Reviewing a minibinder against a GAF domain-containing protein

A tyrosine projects from a helix of the target, a GAF domain-containing protein from Actinomycetes, and meets both a loop and the first helix of an 83-residue minibinder. In the starting design, the binder's two strands lie against target helices, while its third helix reaches across both helices and strands. All structures and binding effects here are computed predictions, with no experimental measurement behind them.

Target sequence: MTRSVSGDSSDTFPLSFGLHPGFQPVDFNESSADRAERLFESARSALPGLTEEQCLRLVVANEYLVRRMAEEGIIYAASFVGRSARDTTAATTAQFTLTLREADLKATRPLEALAAGLREQDARREVDFVDLAVGRCLAVVQQDTPTPEVNLTGAEHHEPRVSRQLRVIVPLVERSQLAIFGLVTECLRDWEDYVAMMAEICNSIRWRGSARSSIEDKLAGLL

Starting binder sequence: MLKVKVKGKVIEFDFSKNDDKQAIYYLLDIAKHVRNYSDSSDSEKLIDESMIEFLKYYLKYGDFNEDVLVRFQALIFKLLIKL

Modelled complex:
Amino acid sequence: MTRSVSGDSSDTFPLSFGLHPGFQPVDFNESSADRAERLFESARSALPGLTEEQCLRLVVANEYLVRRMAEEGIIYAASFVGRSARDTTAATTAQFTLTLREADLKATRPLEALAAGLREQDARREVDFVDLAVGRCLAVVQQDTPTPEVNLTGAEHHEPRVSRQLRVIVPLVERSQLAIFGLVTECLRDWEDYVAMMAEICNSIRWRGSARSSIEDKLAGLL
Amino acid sequence: MLKVKVKGKVIEFDFSKNDDKQAIYYLLDIAKHVRNYSDSSDSEKLIDESMIEFLKYYLKYGDFNEDVLVRFQALIFKLLIKL
Repeated sequence: MTRSVSGDSSDTFPLSFGLHPGFQPVDFNESSADRAERLFESARSALPGLTEEQCLRLVVANEYLVRRMAEEGIIYAASFVGRSARDTTAATTAQFTLTLREADLKATRPLEALAAGLREQDARREVDFVDLAVGRCLAVVQQDTPTPEVNLTGAEHHEPRVSRQLRVIVPLVERSQLAIFGLVTECLRDWEDYVAMMAEICNSIRWRGSARSSIEDKLAGLL
Repeated sequence: MLKVKVKGKVIEFDFSKNDDKQAIYYLLDIAKHVRNYSDSSDSEKLIDESMIEFLKYYLKYGDFNEDVLVRFQALIFKLLIKL
């Protein structure tokens, strides 16, 4: 079962999609005051050993990070937590994002040019074309590792923190934008389950019903 | 200037003076606290020693992009979750 989500801060974003109900969203359209109050109360309840100042610092850190994410073009984010189907004693987590990027989509075969550029930037990316209800899109799989300098304690006995991400890039040709749906996890044993979850999200992507609204408006005018 | 209202208090922060490292510093301090005072909570399982080292790295060397920001914001969710 998925929740329907309209994915931006205004009614101009042209896509809708559904998310698994286990995702806890960060709604960038929610007032900062409401989000902060809710987080403060959650921290006081969940982490009773924290001082009031530590809880306020958590809220400040969250509000700062949300602003920084919005500055990077993220218009929706949500975190998932559950039990791993592969090991029921283990938690599994993943992060979902929807990002808008400006793009020149007027070139001949613009998705092929984008795919070539993505491979050129990092040859480790797996880039494929996929067909969704909203049209032809790119699917990009990338596994990131930390740089060698991530382990400050000498590196040799720490395993790197590895993540894997699936991005599905939907061209918004009339807007010269890309809508980038991303799912990232550090819980690699659950990767296939997250790919299936992302496939469900992508299969739910639809153009927001401006055509139906137009028809409904015209019918209302005749009535 | 960020203004945050919590329990009727208005707290002001100047974003031009707060950088990515200040946010990470706050998160690191809280994550260490949770690790030190948790017995066997699901929060402790989600915030392991590897995550503490990851935060220390970005506090010292910090090079932030979209993916890193998302992971740090998601850490706040992980601190609060009970399974």

Every mutation is in the binder. Each trial is made from and compared with the current lead, initially the starting design.

Trial 1 makes Y25Q, L69Y and A74S, and the modelled interaction stays about the same. Binder Y69 keeps the leucine's contact with target R68, adds a hydrogen bond to it and reaches target E72. Binder S74 still meets target Q95, and position 25 has no steady partner. The added contacts bring no net gain, and the mutations are not kept.

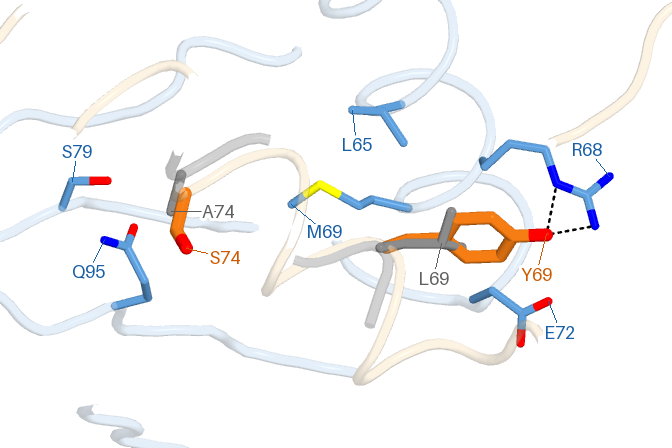
L69Y and A74S near target R68, E72 and Q95, with old side chains gray, new ones orange and target residues blue. Here and below, any dashes link polar atoms that lie close in one sampled model; some don't hold up in repeat predictions, and the text doesn't count them.

Trial 2 combines Q73N, F77A and L80D in helix 3, and the modelled interaction gets much weaker. The shorter amide at 73 loses its hydrogen bond to target N62. Alanine gives up the ring's packing against target Q24, S79 and V81, and aspartate loses the leucine's contacts with target S42, A43 and L47. Any of these losses could contribute.

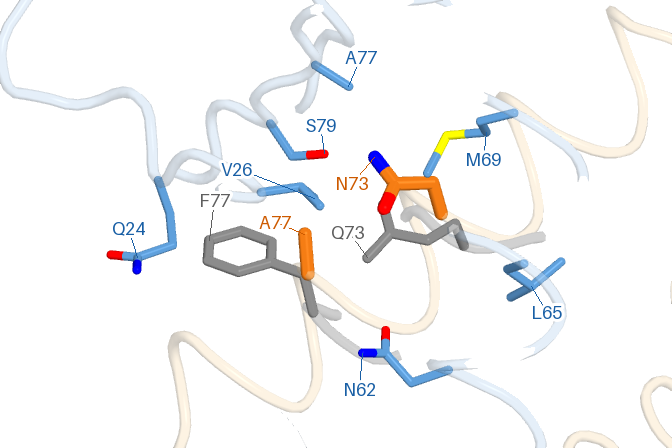
Q73N and F77A with target Q24, N62, L65, M69 and S79.

With V34F, F72L and L80D, trial 3 leaves the modelled interaction far weaker. Binder positions 34 and 72 keep their respective partners, target L47 and L65. Binder D80 hydrogen-bonds to target S42 but loses the leucine's packing. The likeliest cost is placing a charge beside the nonpolar target A43 and L47.

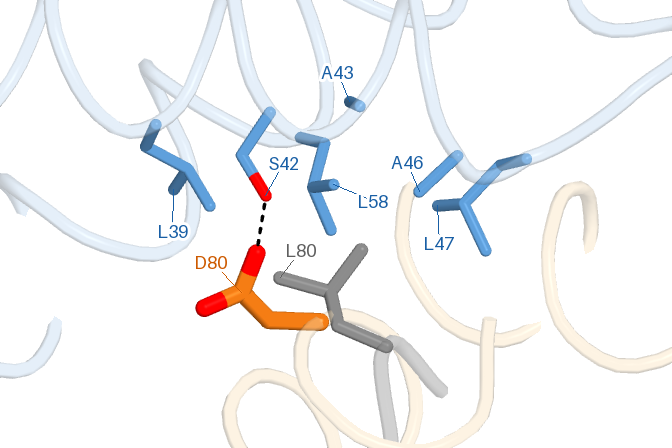
L80D among target L39, S42, A43 and L47.

Trial 4 introduces I11V, D20P and Y61K, with little change in the modelled interaction. Proline, early in helix 1, still rests against target Y64 but gives up the aspartate's hydrogen bonding to it and the salt bridge to target R68. Binder V11 only grazes target L56, and K61 loses target L152. These contacts appear dispensable in this combination, and the current lead stands.

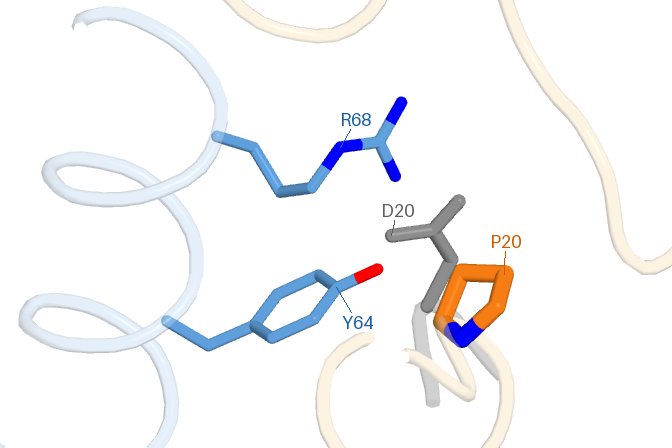
D20P beside target Y64 and R68.

In trial 5, K5M, E66D and L80Q weaken the modelled interaction. Binder D66 retains the salt bridge to target R101 but loses target I74 and T99, while position 5 remains peripheral. Binder Q80 meets target L39 in place of S42, A43 and L47. This suggests that even an uncharged polar group suits position 80 poorly, though E66D may share the cost.

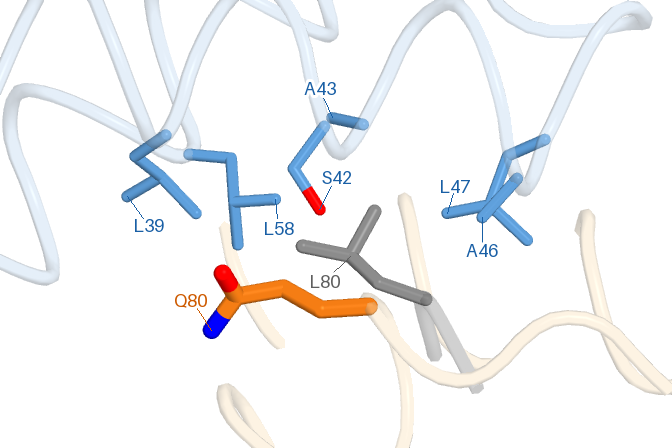
L80Q with target L39, S42, A43 and L47.

Trial 6 makes V4N, F77S and K82L, and the modelled interaction gets weaker. Binder N4 gains a hydrogen bond to the backbone of target A33, and position 82 moves from target A46 to V81 and A91. Binder S77 hydrogen-bonds to target S79 but no longer covers target Q24 and V81. As in trial 2, losing the ring is a plausible cause.

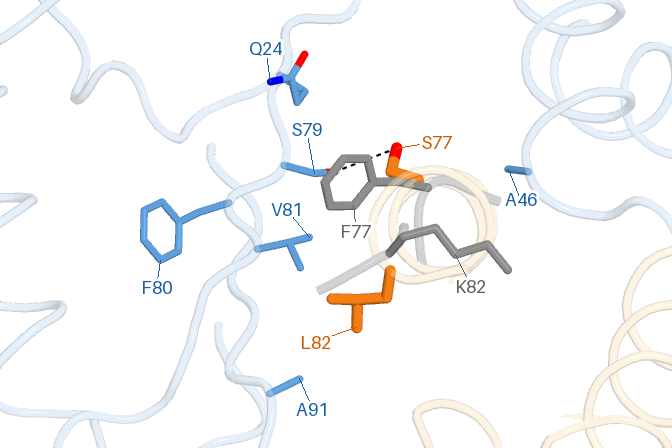
F77S and K82L near target Q24, A46, S79, V81 and A91.

After I11F, F15I and L69V in trial 7, the modelled interaction is essentially unchanged. Binder position 11 keeps target L56, position 15 keeps target Y64 and R67, and position 69 keeps target R68 while adding M69. These sites seem to accept different hydrophobic shapes. None of the mutations is carried forward.

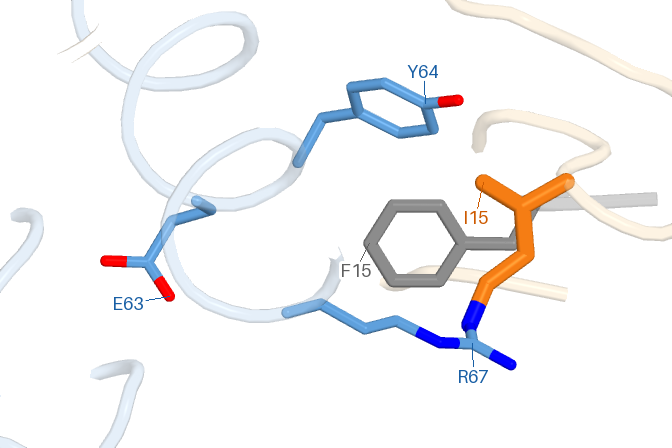
F15I alongside target E63, Y64 and R67.

Trial 8 combines F13V, F15M and F77Y, and the modelled interaction gets stronger. Binder V13, in strand 2, keeps its contact with target V60, while the flexible M15 in the following loop trades target R67 for V60 and E63 and stays against Y64. Binder Y77 covers target Q24, S79 and V81 as phenylalanine does, preserving a broad aromatic face. The contacts do not single out a cause, and all three mutations enter the current lead.

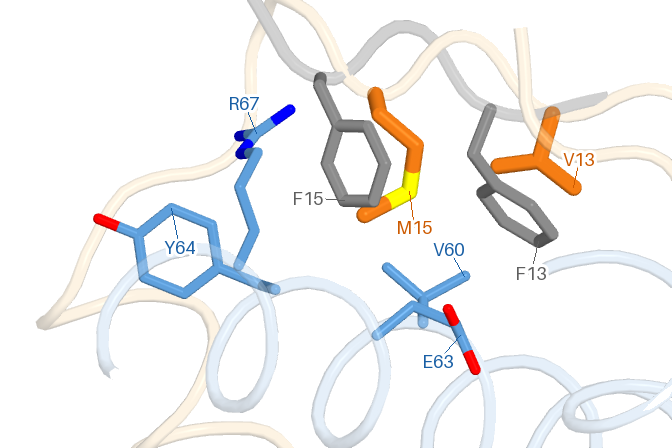
F15M and F13V with target V60, E63, Y64 and R67, the old binder superimposed on the new pose.

Trial 9 introduces I47L, V70I and I81V, giving a weaker modelled interaction. Binder I70 adds target I74 to its contacts with Q95 and T97, position 81 still meets target V81, and position 47 has no steady partner. These local contacts do not explain the decline, although hydrogen bonds to target Q54 and T89 disappear elsewhere.

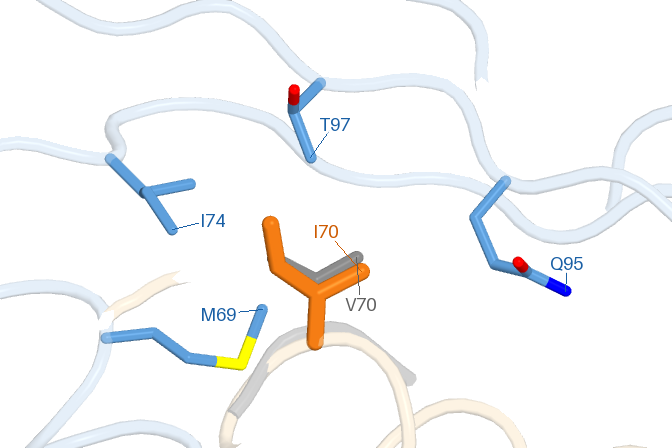
V70I among target M69, I74, Q95 and T97.

With L27V, L46A and S50E in trial 10, the modelled interaction weakens sharply. Binder V27, in helix 1, scarcely reaches target A61, and binder A46 loses the loop leucine's hold on target V81 and A91. Binder E50 replaces a hydrogen bond to target R161 with a salt bridge, but binder D48 loses its own bridge to that arginine. Shortening the two leucines probably removes useful packing.

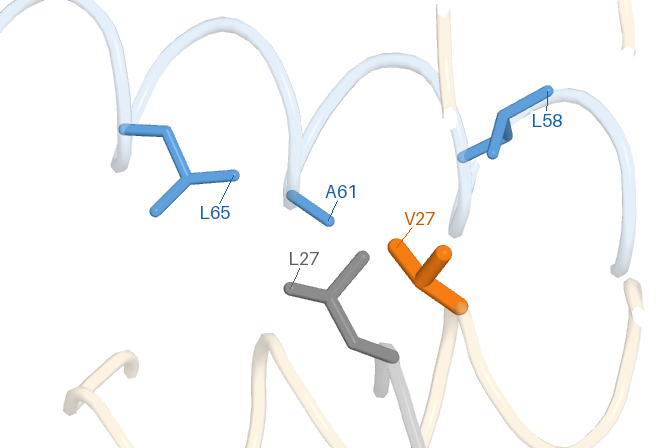
L27V facing target L58, A61 and L65.

Trial 11 makes V4I, D19V and E44K, and the modelled interaction comes out weaker. Binder I4, in strand 1, loses the valine's packing against target F40 and L56, while V19 settles against target Y64. Reversing the charge at binder position 44 removes a salt bridge to target R83. Either the altered strand packing or the reversal could be responsible.

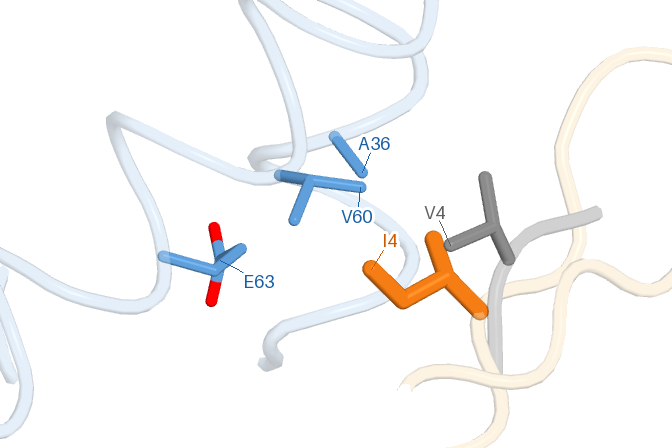
V4I near target A36, V60 and E63, the old binder overlaid on the new pose.

In trial 12, K3R, V6Y and E53Y leave the modelled interaction about level. Binder Y6 extends beyond target F40 to E41 and R44, while R3 stays marginal. In helix 2, Y53 gains a hydrogen bond to the backbone of target V150 and lies against target L152 and H158, where the glutamate has no steady partner. The wider footprint yields no clear benefit and is not adopted.

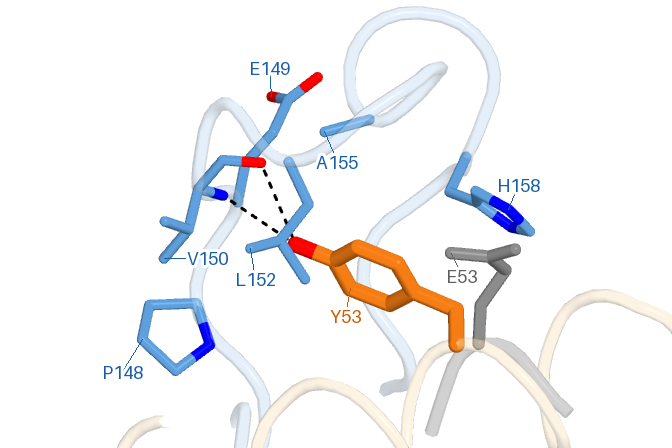
E53Y beside target V150, L152 and H158.

Trial 13 combines D29H, Y58R and L83Q, and a much weaker modelled interaction results. Binder H29 loses the hydrogen bond to target Q54, and the terminal Q83 loses the leucine's packing against target G82 and A91. Position 58 has no steady contact either way. Binder S43 and E44 also lose their bonds to target T89, A91 and R83, suggesting that this whole edge loosens.

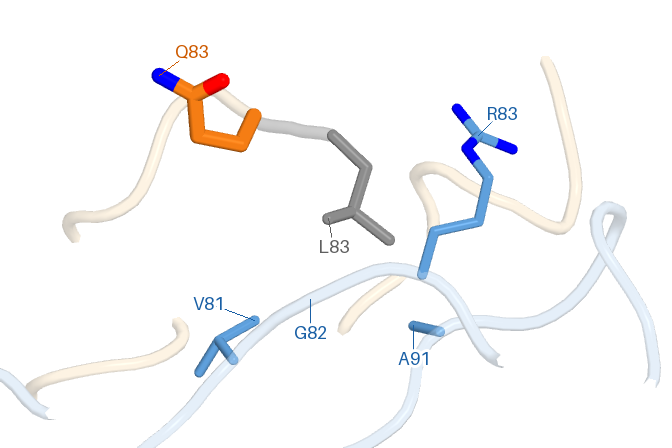
L83Q with target V81, G82, R83 and A91.

Trial 14 introduces K5D, A23V and D63Q, and the modelled interaction holds roughly steady. Binder V23 keeps target A61 and Y64 and adds L65, while D5 puts a negative charge near target E37. Binder position 63 remains without a steady partner. Small gains and costs may cancel, and the current lead is retained.

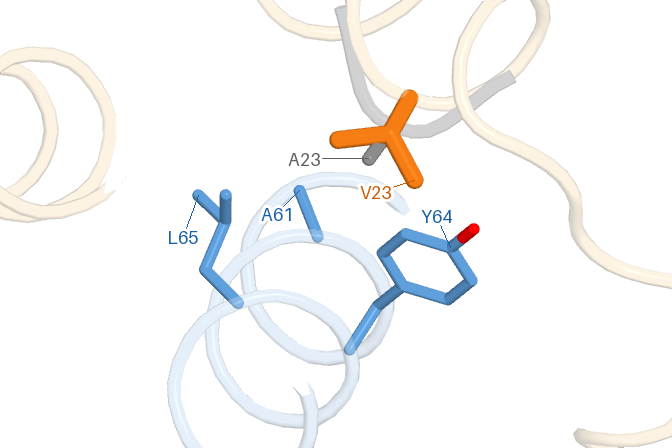
A23V facing target A61, Y64 and L65.

With I30L, L69D and A74G, trial 15 makes the modelled interaction weaker. Binder L30 keeps target L50 and L58 and adds Q54. Binder D69 forms a salt bridge with target R68 but sits near the like-charged target E72, and G74 nearly loses target Q95. Since tyrosine and valine at 69 and serine at 74 are tolerated in earlier trials, charge repulsion or glycine's tendency to destabilize helices may be the cause.

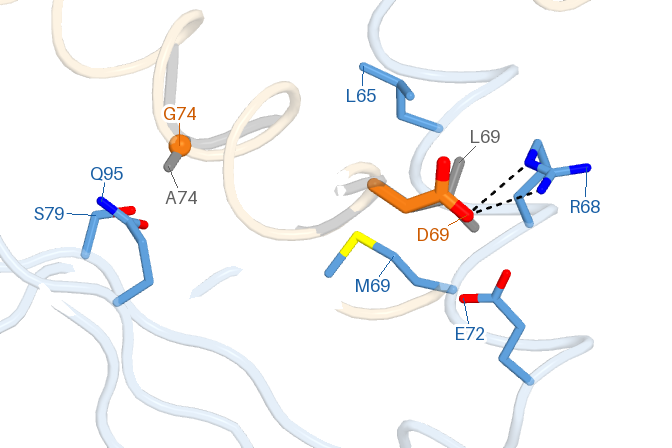
L69D and A74G near target R68, E72, S79 and Q95.

In trial 16, D19G, D20P and Y37E strengthen the modelled interaction. Binder P20 again keeps the packing against target Y64 while shedding the aspartate's polar bonds. Binder G19 only brushes target Y64, as the aspartate does, and binder E37 comes just within reach of target G49. Proline may suit the start of helix 1, but it brings no gain in the combination of trial 4, so the cause is unresolved. All three mutations join the current lead.

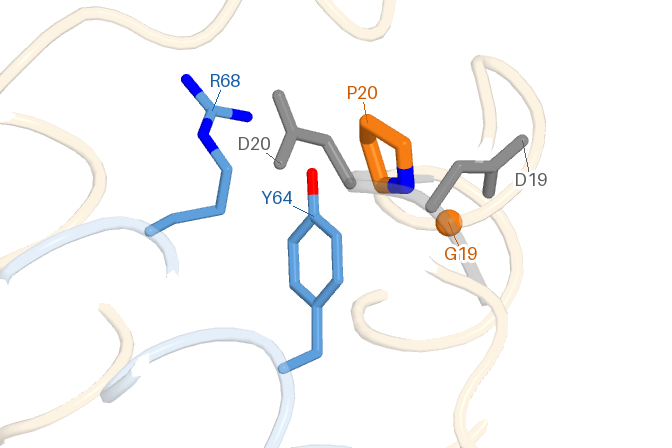
D20P and D19G beside target Y64 and R68.

Trial 17 makes H33F, K60Y and I76H, and the modelled interaction gets far weaker. Binder F33 keeps target G49 and L50, and position 60 has no steady partner. Binder H76 gains hydrogen bonds to target N62 and the backbone of L58, but loses the isoleucine's contact with target L39. Those bonds probably fail to repay the cost of fitting a polar ring among leucines.

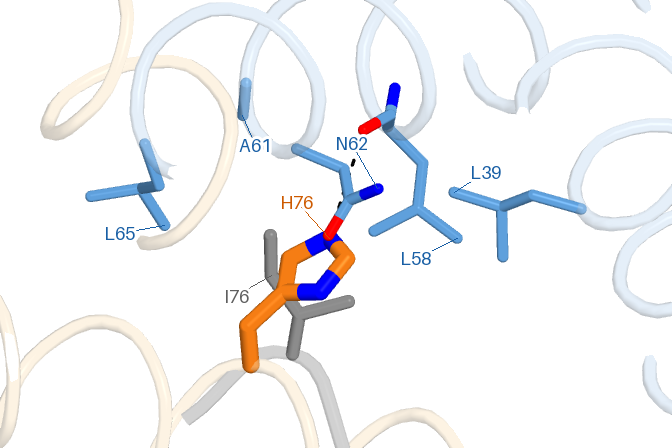
I76H among target L39, L58, N62 and L65.

The best design overall comes from trial 16. It carries F13V, F15M, D19G, D20P, Y37E and F77Y, its modelled interaction is stronger than that of the starting design, and its interface is predicted with confidence.

Final binder sequence: MLKVKVKGKVIEVDMSKNGPKQAIYYLLDIAKHVRNESDSSDSEKLIDESMIEFLKYYLKYGDFNEDVLVRFQALIYKLLIKL

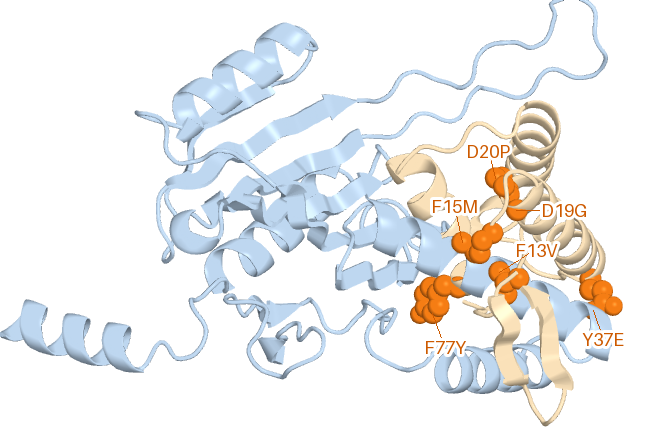
The whole final complex, with the target pale blue, the binder pale orange and side chains that differ from the start as orange spheres.

Because every trial changes several residues, the preferences of single positions are inferences. The predictions favor a binder anchored by helix 3, with isoleucine at 76 against target L39 and L58, an aromatic ring at 77 over target Q24, S79 and V81, and leucine at 80 beside target A43 and L47. They also support keeping binder Q73 and E66, which are long enough to hydrogen-bond to target N62 and T99, respectively. Around this core, they favor leucines at binder positions 27, 46 and 83, an acid at 44 facing target R83, and aspartate at 29 for target Q54.

Near target V60 and Y64 there is more freedom, and the best predicted combination uses binder V13, M15, G19 and P20. The predictions argue against polar or charged side chains at binder positions 76, 80 and 83, small ones at 27, 46 and 77, a positive charge at 44, and aspartate at 69 together with glycine at 74. Above all, they disfavor giving up the hydrophobic packing of helix 3 in exchange for a new hydrogen bond.